Substitutions in a nanobody against a peptidase C39 domain-containing protein

The target is the peptidase C39 domain-containing protein from Hydrogenivirga caldilitoris.

Target sequence: MRWLPFLFLFVIGCSHMDPKSGMYLPLGTYTGVATSVKVKVKTAQELKFTNVVRQKLDYSCGSATVATIFNYYLGVPVEEEKVTHRMFEIGDKEKIAQRKGFSLLDMKRFAESYRFKAYGIKTDIKGLVKLNKPAIVTVVIGNYKHFVVFRGVYKGRVFIADPAFGNTILTPEEFERIWYKNIALVIEPKEGKTDNKLAITEKDMQTVSAGYLRGELVHQMLPTYRYSTDF

Starting nanobody, the first template: QVQLQESGGGLVQAGGSLRLSCAASGSGFMIIAMGWYRQAPGKQRELVAAINRDGSTEYANSVKGRFTISRDNAANTVYLQMNSLKPEDTAVYYCNVEAYRSLLKELTYWGQGTQVTVSS

Predicted structure:
């Protein structure tokens, strides 16, 4: 009777793997020198949360989205815990406790306390594209209101930074279905600020382009009138 | 996948108490609701109690004032404190979890069930 743990233990003899992050490559096996080098790689979960502050608490998705904007759009390092604390200090503590969460107004007031211009808008996806800025939006999941960052649109896909699920891609129809009242909060960078780490990346562009081309090749072999993949 | 571990069932005399627990494990999910259903022989499965992510609760009328649902969000665990138990509370109790794996995909998970037997 063989155990999967013992098979895992035999693999340790050739490499040493940190079960939380990273792995070891056995370099000596290929060169005739018995050596090994630790090569740190990011997990799939770490990559999913690239430039996204992950929420730590059920009620803190508002704090996490504000922290995401501050760290990765405004270039102002802040921790989620400090954003939470500050919003409690500024806001109406009874309303926050009763609601069991922060509002867009709480987030607006937080940004204004750092002397950033912040304003709400009511618009559609075309309006968000013309704005060409990340924005905090409310989405509805079942009966639960959740905050995410709208990053942009590329080749008919909506890119979201989500404190719960990380970087996420939606169709415009899927985004519109969950978008609460078409309301967004915009926080403007101060004059001269240009580093937007929430912008659509080259990796994001490659992900969409690869999916599109694969679908096109399948349909080119058969006579069909479809123009896109079903993602 | 969400894995559910139920415990706390058994045999108890009428008027007694039991505490059921259900621990949800796994990653990549937002749990929106947790709760308990029960099914007595020859009857349909019915809601007993549920607790939402925002802390709001729902109870079947037959258990109000006797049963209390609570959750530990850090442990992803739901508890059902069952007091003043009656023979008609005898059933298999099923943990139920409603979760989202993404913004769009709702998944429903059921425990294997735990027997509660209330003797007169």
């Amino acid at each position: 009777m063989r155990w999967l743990p013992f098979l895992f233990l035999f693999v340790i003899g050739c490499s040493h793997m940190d079960p939380k992050s990273g792995m070891y490559l056995p370099l000596g096996t290929y060169t005739g020198v018995a050596t090994s080098v630790k090569v740190k790689v990011k997990t799939a979960q770490e990559l999913k949360f690239t430039n996204v502050v992950r929420q730590k608490l059920d009620y803190s998705c508002g704090s996490a989205t504000v922290a995401t904007i501050f760290n990765y759009y405004l270039g102002v390092p802040v921790e989620e815990e400090k954003v939470t604390h500050r919003m409690f200090e500024i806001g109406d503590k009874e309303k926050i406790a009763q609601r069991k969460g922060f509002s867009l107004l709480d987030m607006k007031r937080f940004a204004e306390s750092y002397r950033f211009k912040a304003y709400g808008i009511k618009t559609d996806i075309k309006g968000l594209v013309k704005l060409n800025k990340p924005a905090i939006v409310t989405v509805v999941i079942g009966n639960y209101k959740h905050f995410v960052v709208f990053r942009g649109v590329y080749k008919g896909r909506v890119f979201i930074a989500d404190p719960a699920f990380g970087n996420t891609i939606l169709t415009p129809e899927e985004f519109e279905r969950i978008w609460y009242k078409n309301i967004a909060l915009v926080i403007e960078p101060k004059e001269g600020k240009t580093d937007n780490k929430l912008a659509i990346t080259e990796k994001d562009m490659q992900t969409v382009s690869a999916g599109y081309l694969r679908g096109e090749l399948v349909h080119q072999m058969l006579p069909t009138y479809r123009y896109s993949t079903d993602f | 996948q969400v894995q559910l571990q139920e415990s706390g069932g058994g045999l108890v005399q009428a008027g007694g108490s039991l505490r059921l627990s259900c621990a949800a494990s796994g990653s990549g999910f937002m749990i929106i609701a947790m709760g308990w259903y029960r099914q007595a022989p020859g009857k349909q499965r019915e809601l007993v109690a549920a607790i939402n992510r925002d802390g709001s609760t729902e109870y079947a009328n037959s258990v109000k004032g006797r049963f209390t649902i609570s959750r530990d969000n850090a442990a992803n665990t739901v508890y059902l404190q069952m007091n003043s138990l009656k023979p008609e509370d005898t059933a298999v109790y099923y943990c139920n979890v409603e979760a989202y794996r993404s913004l769009l995909k709702e998944l429903t998970y059921w425990g294997q069930g735990t027997q509660v037997t209330v003797s007169s």

Residues are numbered sequentially along each chain shown, not by an antibody scheme. All structures and changes in binding described here are computed by a model that scores predicted interfaces; none is measured.

The first mutant carries D54F in CDR2 and Y100L in CDR3. In the template, D54 makes only slight contact with target K100, while Y100 packs against I141 and G142 and hydrogen-bonds to the G142 backbone. From what the model says, D54F with Y100L likely diminishes binding, and by a large margin, so the template stands. No reliable placement emerges for either new side chain. Both substitutions replace polar groups with purely hydrophobic ones, which may contribute, but the pair does not show which matters more.

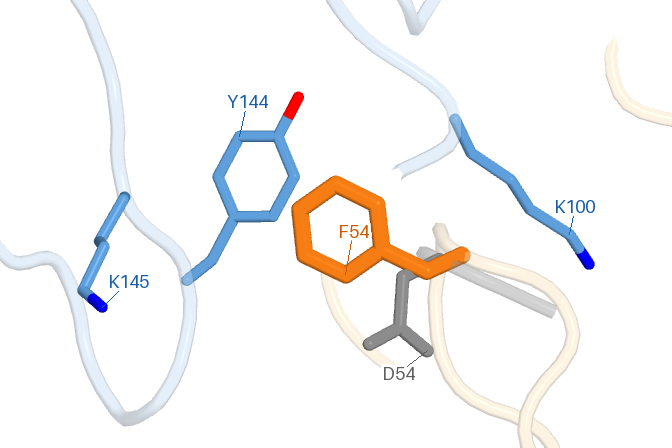
D54F modelled on the earlier design's pose near target residues K100, Y144 and K145, with the old side chain gray, the new one orange and the target's residues blue. Only one of the repeated predictions is pictured each time, with dashes for its possible hydrogen bonds; the text follows the consensus of the predictions, so the two can differ.

The second mutant combines R53K and G55L, both in CDR2. R53 forms a salt bridge with target D58 and packs on Y144; G55 lies close to K100 with little contact. Here R53K with G55L raises predicted binding, and the double mutant becomes the template. K53 keeps both the salt bridge and the Y144 contact, while L55 now packs on K100. The pose also shifts, bringing I32 against G142 and N52 into a hydrogen bond with the G142 backbone. The larger side chain at 55 plausibly helps by filling space that glycine leaves empty, although the two substitutions are not separated.

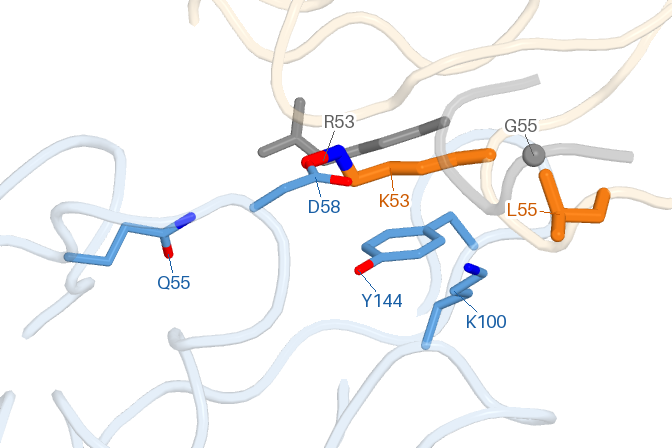
R53K and G55L, with target residues Q55, D58, K100 and Y144.

The third mutant places two charges in CDR1, S27E and I32K. S27 has only a marginal contact with target T229, whereas I32 packs on G142 and Y144. With S27E and I32K, this binder is predicted to grip the target worse, and the template is retained. E27 does gain a salt bridge with target R54 and packs on Q45, but K32 keeps only a faint contact with Y144. The pose moves, and contacts from N52, L55 and Y100 are lost. A likely reason is that a charged lysine suits the apolar surroundings of position 32 poorly.

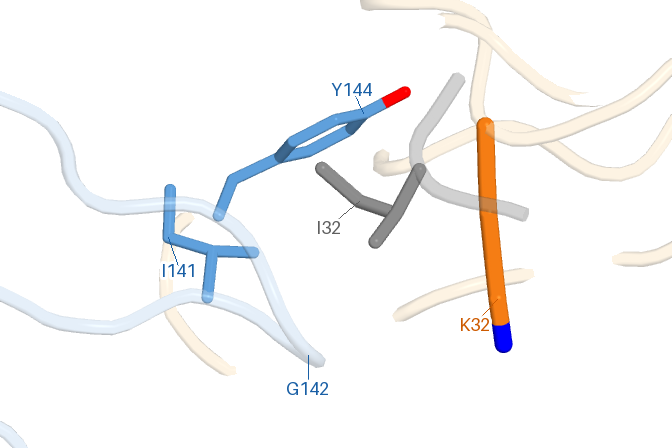
I32K, with target residues I141, G142 and Y144.

The fourth mutant tests K53S alone. K53 holds the salt bridge with D58, in a target loop, and packs on Y144, in a strand. With K53S in place, predicted binding falls sharply, and the template does not change. The model no longer places this residue with confidence. Serine is short and uncharged, so it cannot replace the salt bridge, which probably accounts for much of the loss.

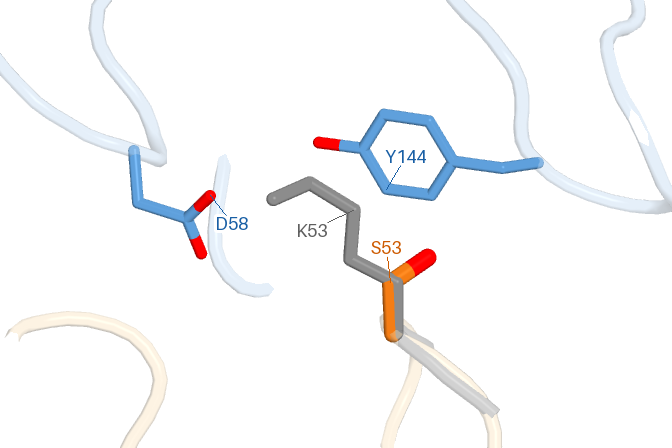
K53S modelled on the earlier design's pose, with target residues D58 and Y144.

The fifth mutant is L103Y, in CDR3. L103 packs on I141, F165 and I178, a hydrophobic patch of the target. Within the binder, the L103Y change does not appreciably alter its predicted affinity for the target, and the template is kept. Y103 keeps those three contacts, adds packing on V139, I160, D162, T168 and L170, and hydrogen-bonds to D162. However, the pose shifts: I32 loses G142, N52 loses its hydrogen bond to the G142 backbone, and L104 loses L170. The local gains and distant losses may roughly cancel.

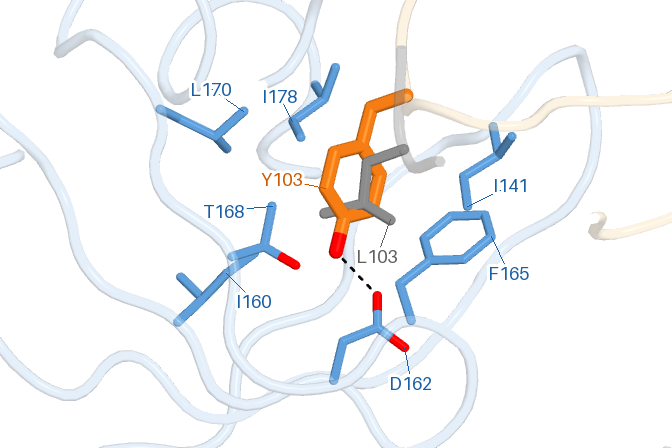
L103Y, with target residues I141, I160, D162, F165, T168, L170 and I178.

The sixth mutant carries Y100L by itself. In the current template, Y100 packs on I141 and G142. From what the model says, Y100L likely diminishes binding, again by a large margin, and the template remains in place. No trustworthy position is found for L100. Leucine is hydrophobic but lacks tyrosine's aromatic ring and hydroxyl, so hydrophobicity alone seems insufficient here.

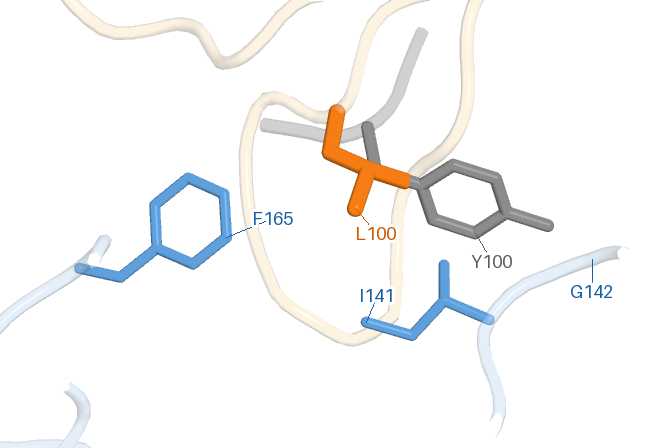
Y100L, with target residues I141, G142 and F165.

The seventh mutant pairs F29Y in CDR1 with L104V in CDR3. F29 has no steady contact with the target; L104 packs on L170, E174 and I178. Here F29Y with L104V raises predicted binding, and the mutant becomes the template. Y29 still makes no steady contact, and V104 keeps only E174, on a target helix. The contacts therefore do not explain the gain. The pose shifts slightly in an unspecified way, and the effects of the two substitutions cannot be separated.

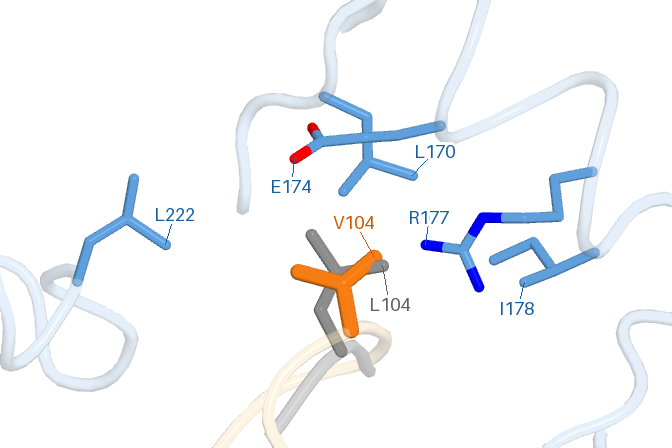
L104V, with target residues L170, E174, R177, I178 and L222.

The eighth mutant is A33N, in CDR1. A33 has no steady contact with the target. With A33N, this binder is predicted to grip the target better, and N33 enters the template. The new side chain hydrogen-bonds to the backbone of G142, and after a shift in pose L103 packs on I141. The gain plausibly comes from a polar side chain that can pair with exposed backbone, which alanine cannot do.

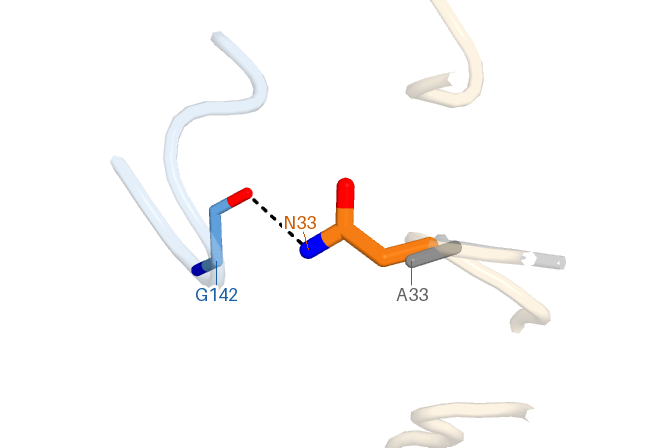
A33N, with target residue G142.

The ninth mutant carries I32F. I32 now packs on I141, G142 and Y144. With I32F in place, predicted binding falls by a large margin, and the template is unchanged. F32 still packs on G142 and Y144 but loses I141. The pose shifts, the hydrogen bonds from N33 and N52 to the G142 backbone disappear, and D54 loses Y144. Since phenylalanine is also hydrophobic, the likely problem is its larger, aromatic shape.

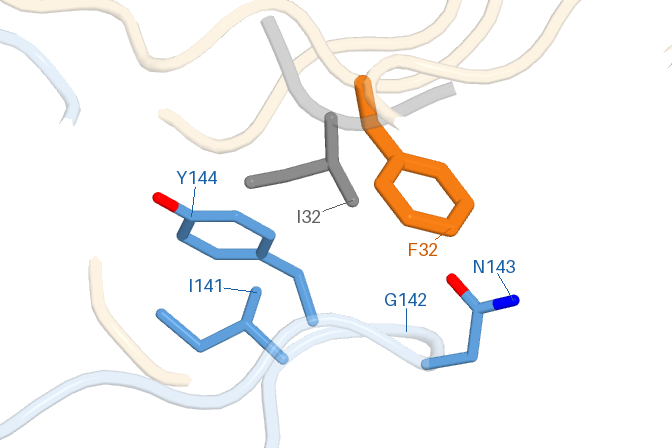
I32F, with target residues I141, G142, N143 and Y144.

The tenth mutant joins I32Q with K53F. I32 packs on I141, G142 and Y144, while K53 bridges to D58 and packs on Y144. Within the binder, the combined I32Q and K53F change greatly decreases its predicted affinity for the target, and the template is retained. Neither new side chain is placed reliably. The pair puts a polar group at an apolar site and removes a charge facing D58; either could be harmful, and their shares remain unknown.

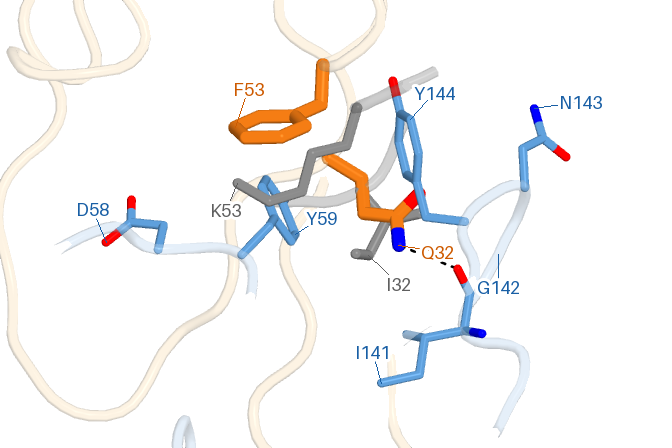
I32Q and K53F, with target residues D58, Y59, I141, G142, N143 and Y144.

The eleventh mutant combines I32F with V104S. The template's I32 contacts are those just described, and V104 packs on E174. From what the model says, I32F with V104S likely diminishes binding, once more by a large margin, and the template stays. Neither side chain has a dependable position. Because I32F alone is already predicted to be strongly unfavorable, this result says little about V104S.

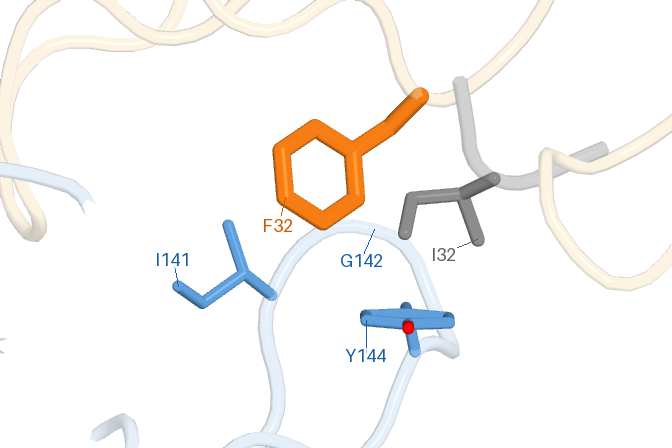
I32F, with target residues I141, G142 and Y144.

The twelfth mutant has two CDR3 substitutions, Y100S and S102A. Y100 packs on I141 and G142 and hydrogen-bonds to the G142 backbone; S102 only grazes F165. Here Y100S with S102A lowers predicted binding greatly, and the template does not change. S100 has only weak contact with I141 and F165. A102 packs on S228, and V104 and K105 gain contacts, but M30 loses I141 and L103 loses L170. Serine is probably too small to replace tyrosine's packing, though S102A may also contribute.

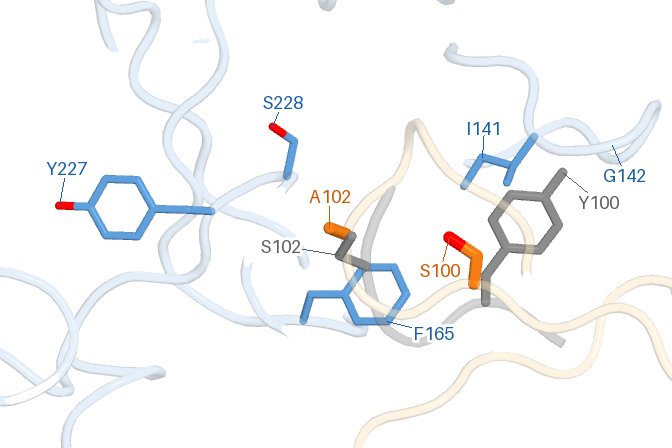
Y100S and S102A, with target residues I141, G142, F165, Y227 and S228.

The thirteenth mutant is M30S, in CDR1. M30 packs on I141, Y144, H146 and F165. With M30S, this binder is predicted to grip the target worse, and the template is kept. S30 retains only F165. Serine's small, polar side chain likely gives up hydrophobic packing that methionine provides.

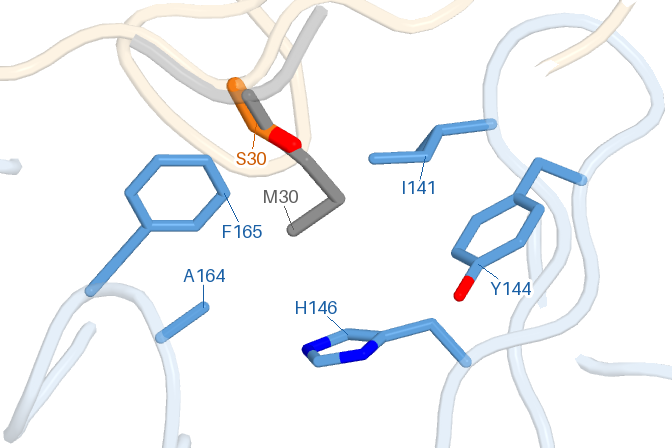
M30S, with target residues I141, Y144, H146, A164 and F165.

The fourteenth mutant carries D54W, in CDR2. D54 packs on Y144 in the present template. With D54W in place, predicted binding falls by a large margin, and the template stands. The model gives no confident position for W54. Tryptophan is much bulkier than aspartate and carries no charge, and either difference may be responsible.

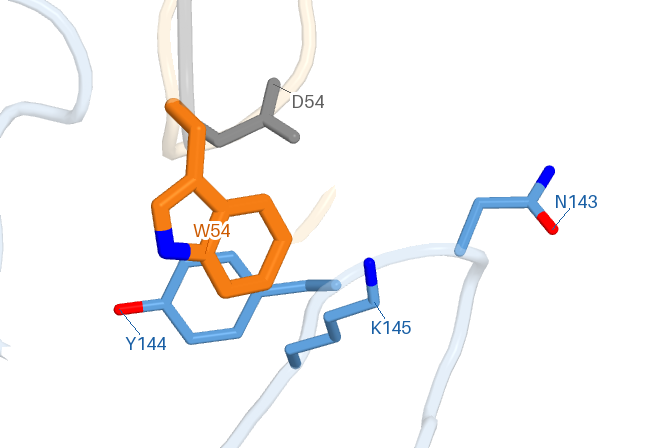
D54W modelled on the earlier design's pose, with target residues N143, Y144 and K145.

The best design is therefore the A33N mutant, which also carries F29Y, R53K, G55L and L104V. It is predicted to bind far better than the starting nanobody.

Final nanobody: QVQLQESGGGLVQAGGSLRLSCAASGSGYMIINMGWYRQAPGKQRELVAAINKDLSTEYANSVKGRFTISRDNAANTVYLQMNSLKPEDTAVYYCNVEAYRSLVKELTYWGQGTQVTVSS

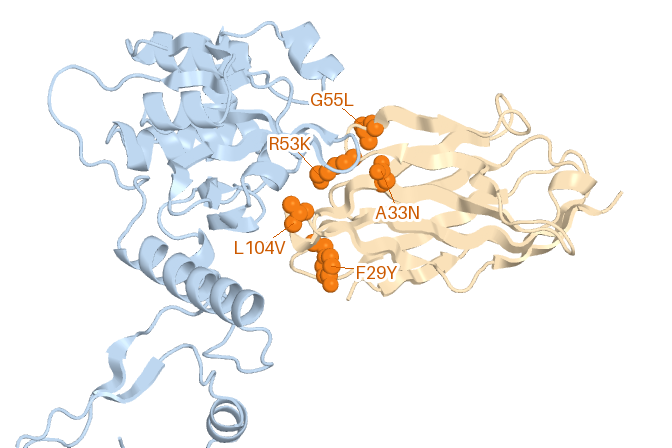
The whole final complex, with the target pale blue, the binder pale orange and the side chains that differ from the start shown as orange spheres.

For this target, the predictions favor a hydrophobic CDR1 surface against I141 and Y144, with methionine at 30 and isoleucine at 32; phenylalanine at 32 is strongly disfavored, and lysine and glutamine appear only in losing pairs. They favor side chains that hydrogen-bond to the G142 backbone, as N33, N52 and Y100 do. Tyrosine at 100 is best kept, since leucine fails alone and serine fails alongside S102A. Position 53 needs a positive charge facing D58: both arginine and lysine form the salt bridge, while serine loses it. At 54, aspartate is preferable to a large aromatic side chain. Leucine at 55 packs on K100, but its benefit is not separated from that of R53K. Position 103 accepts leucine or tyrosine against the hydrophobic patch around I141, F165 and I178. Valine at 104 belongs to a favorable pair, yet its own contribution remains uncertain.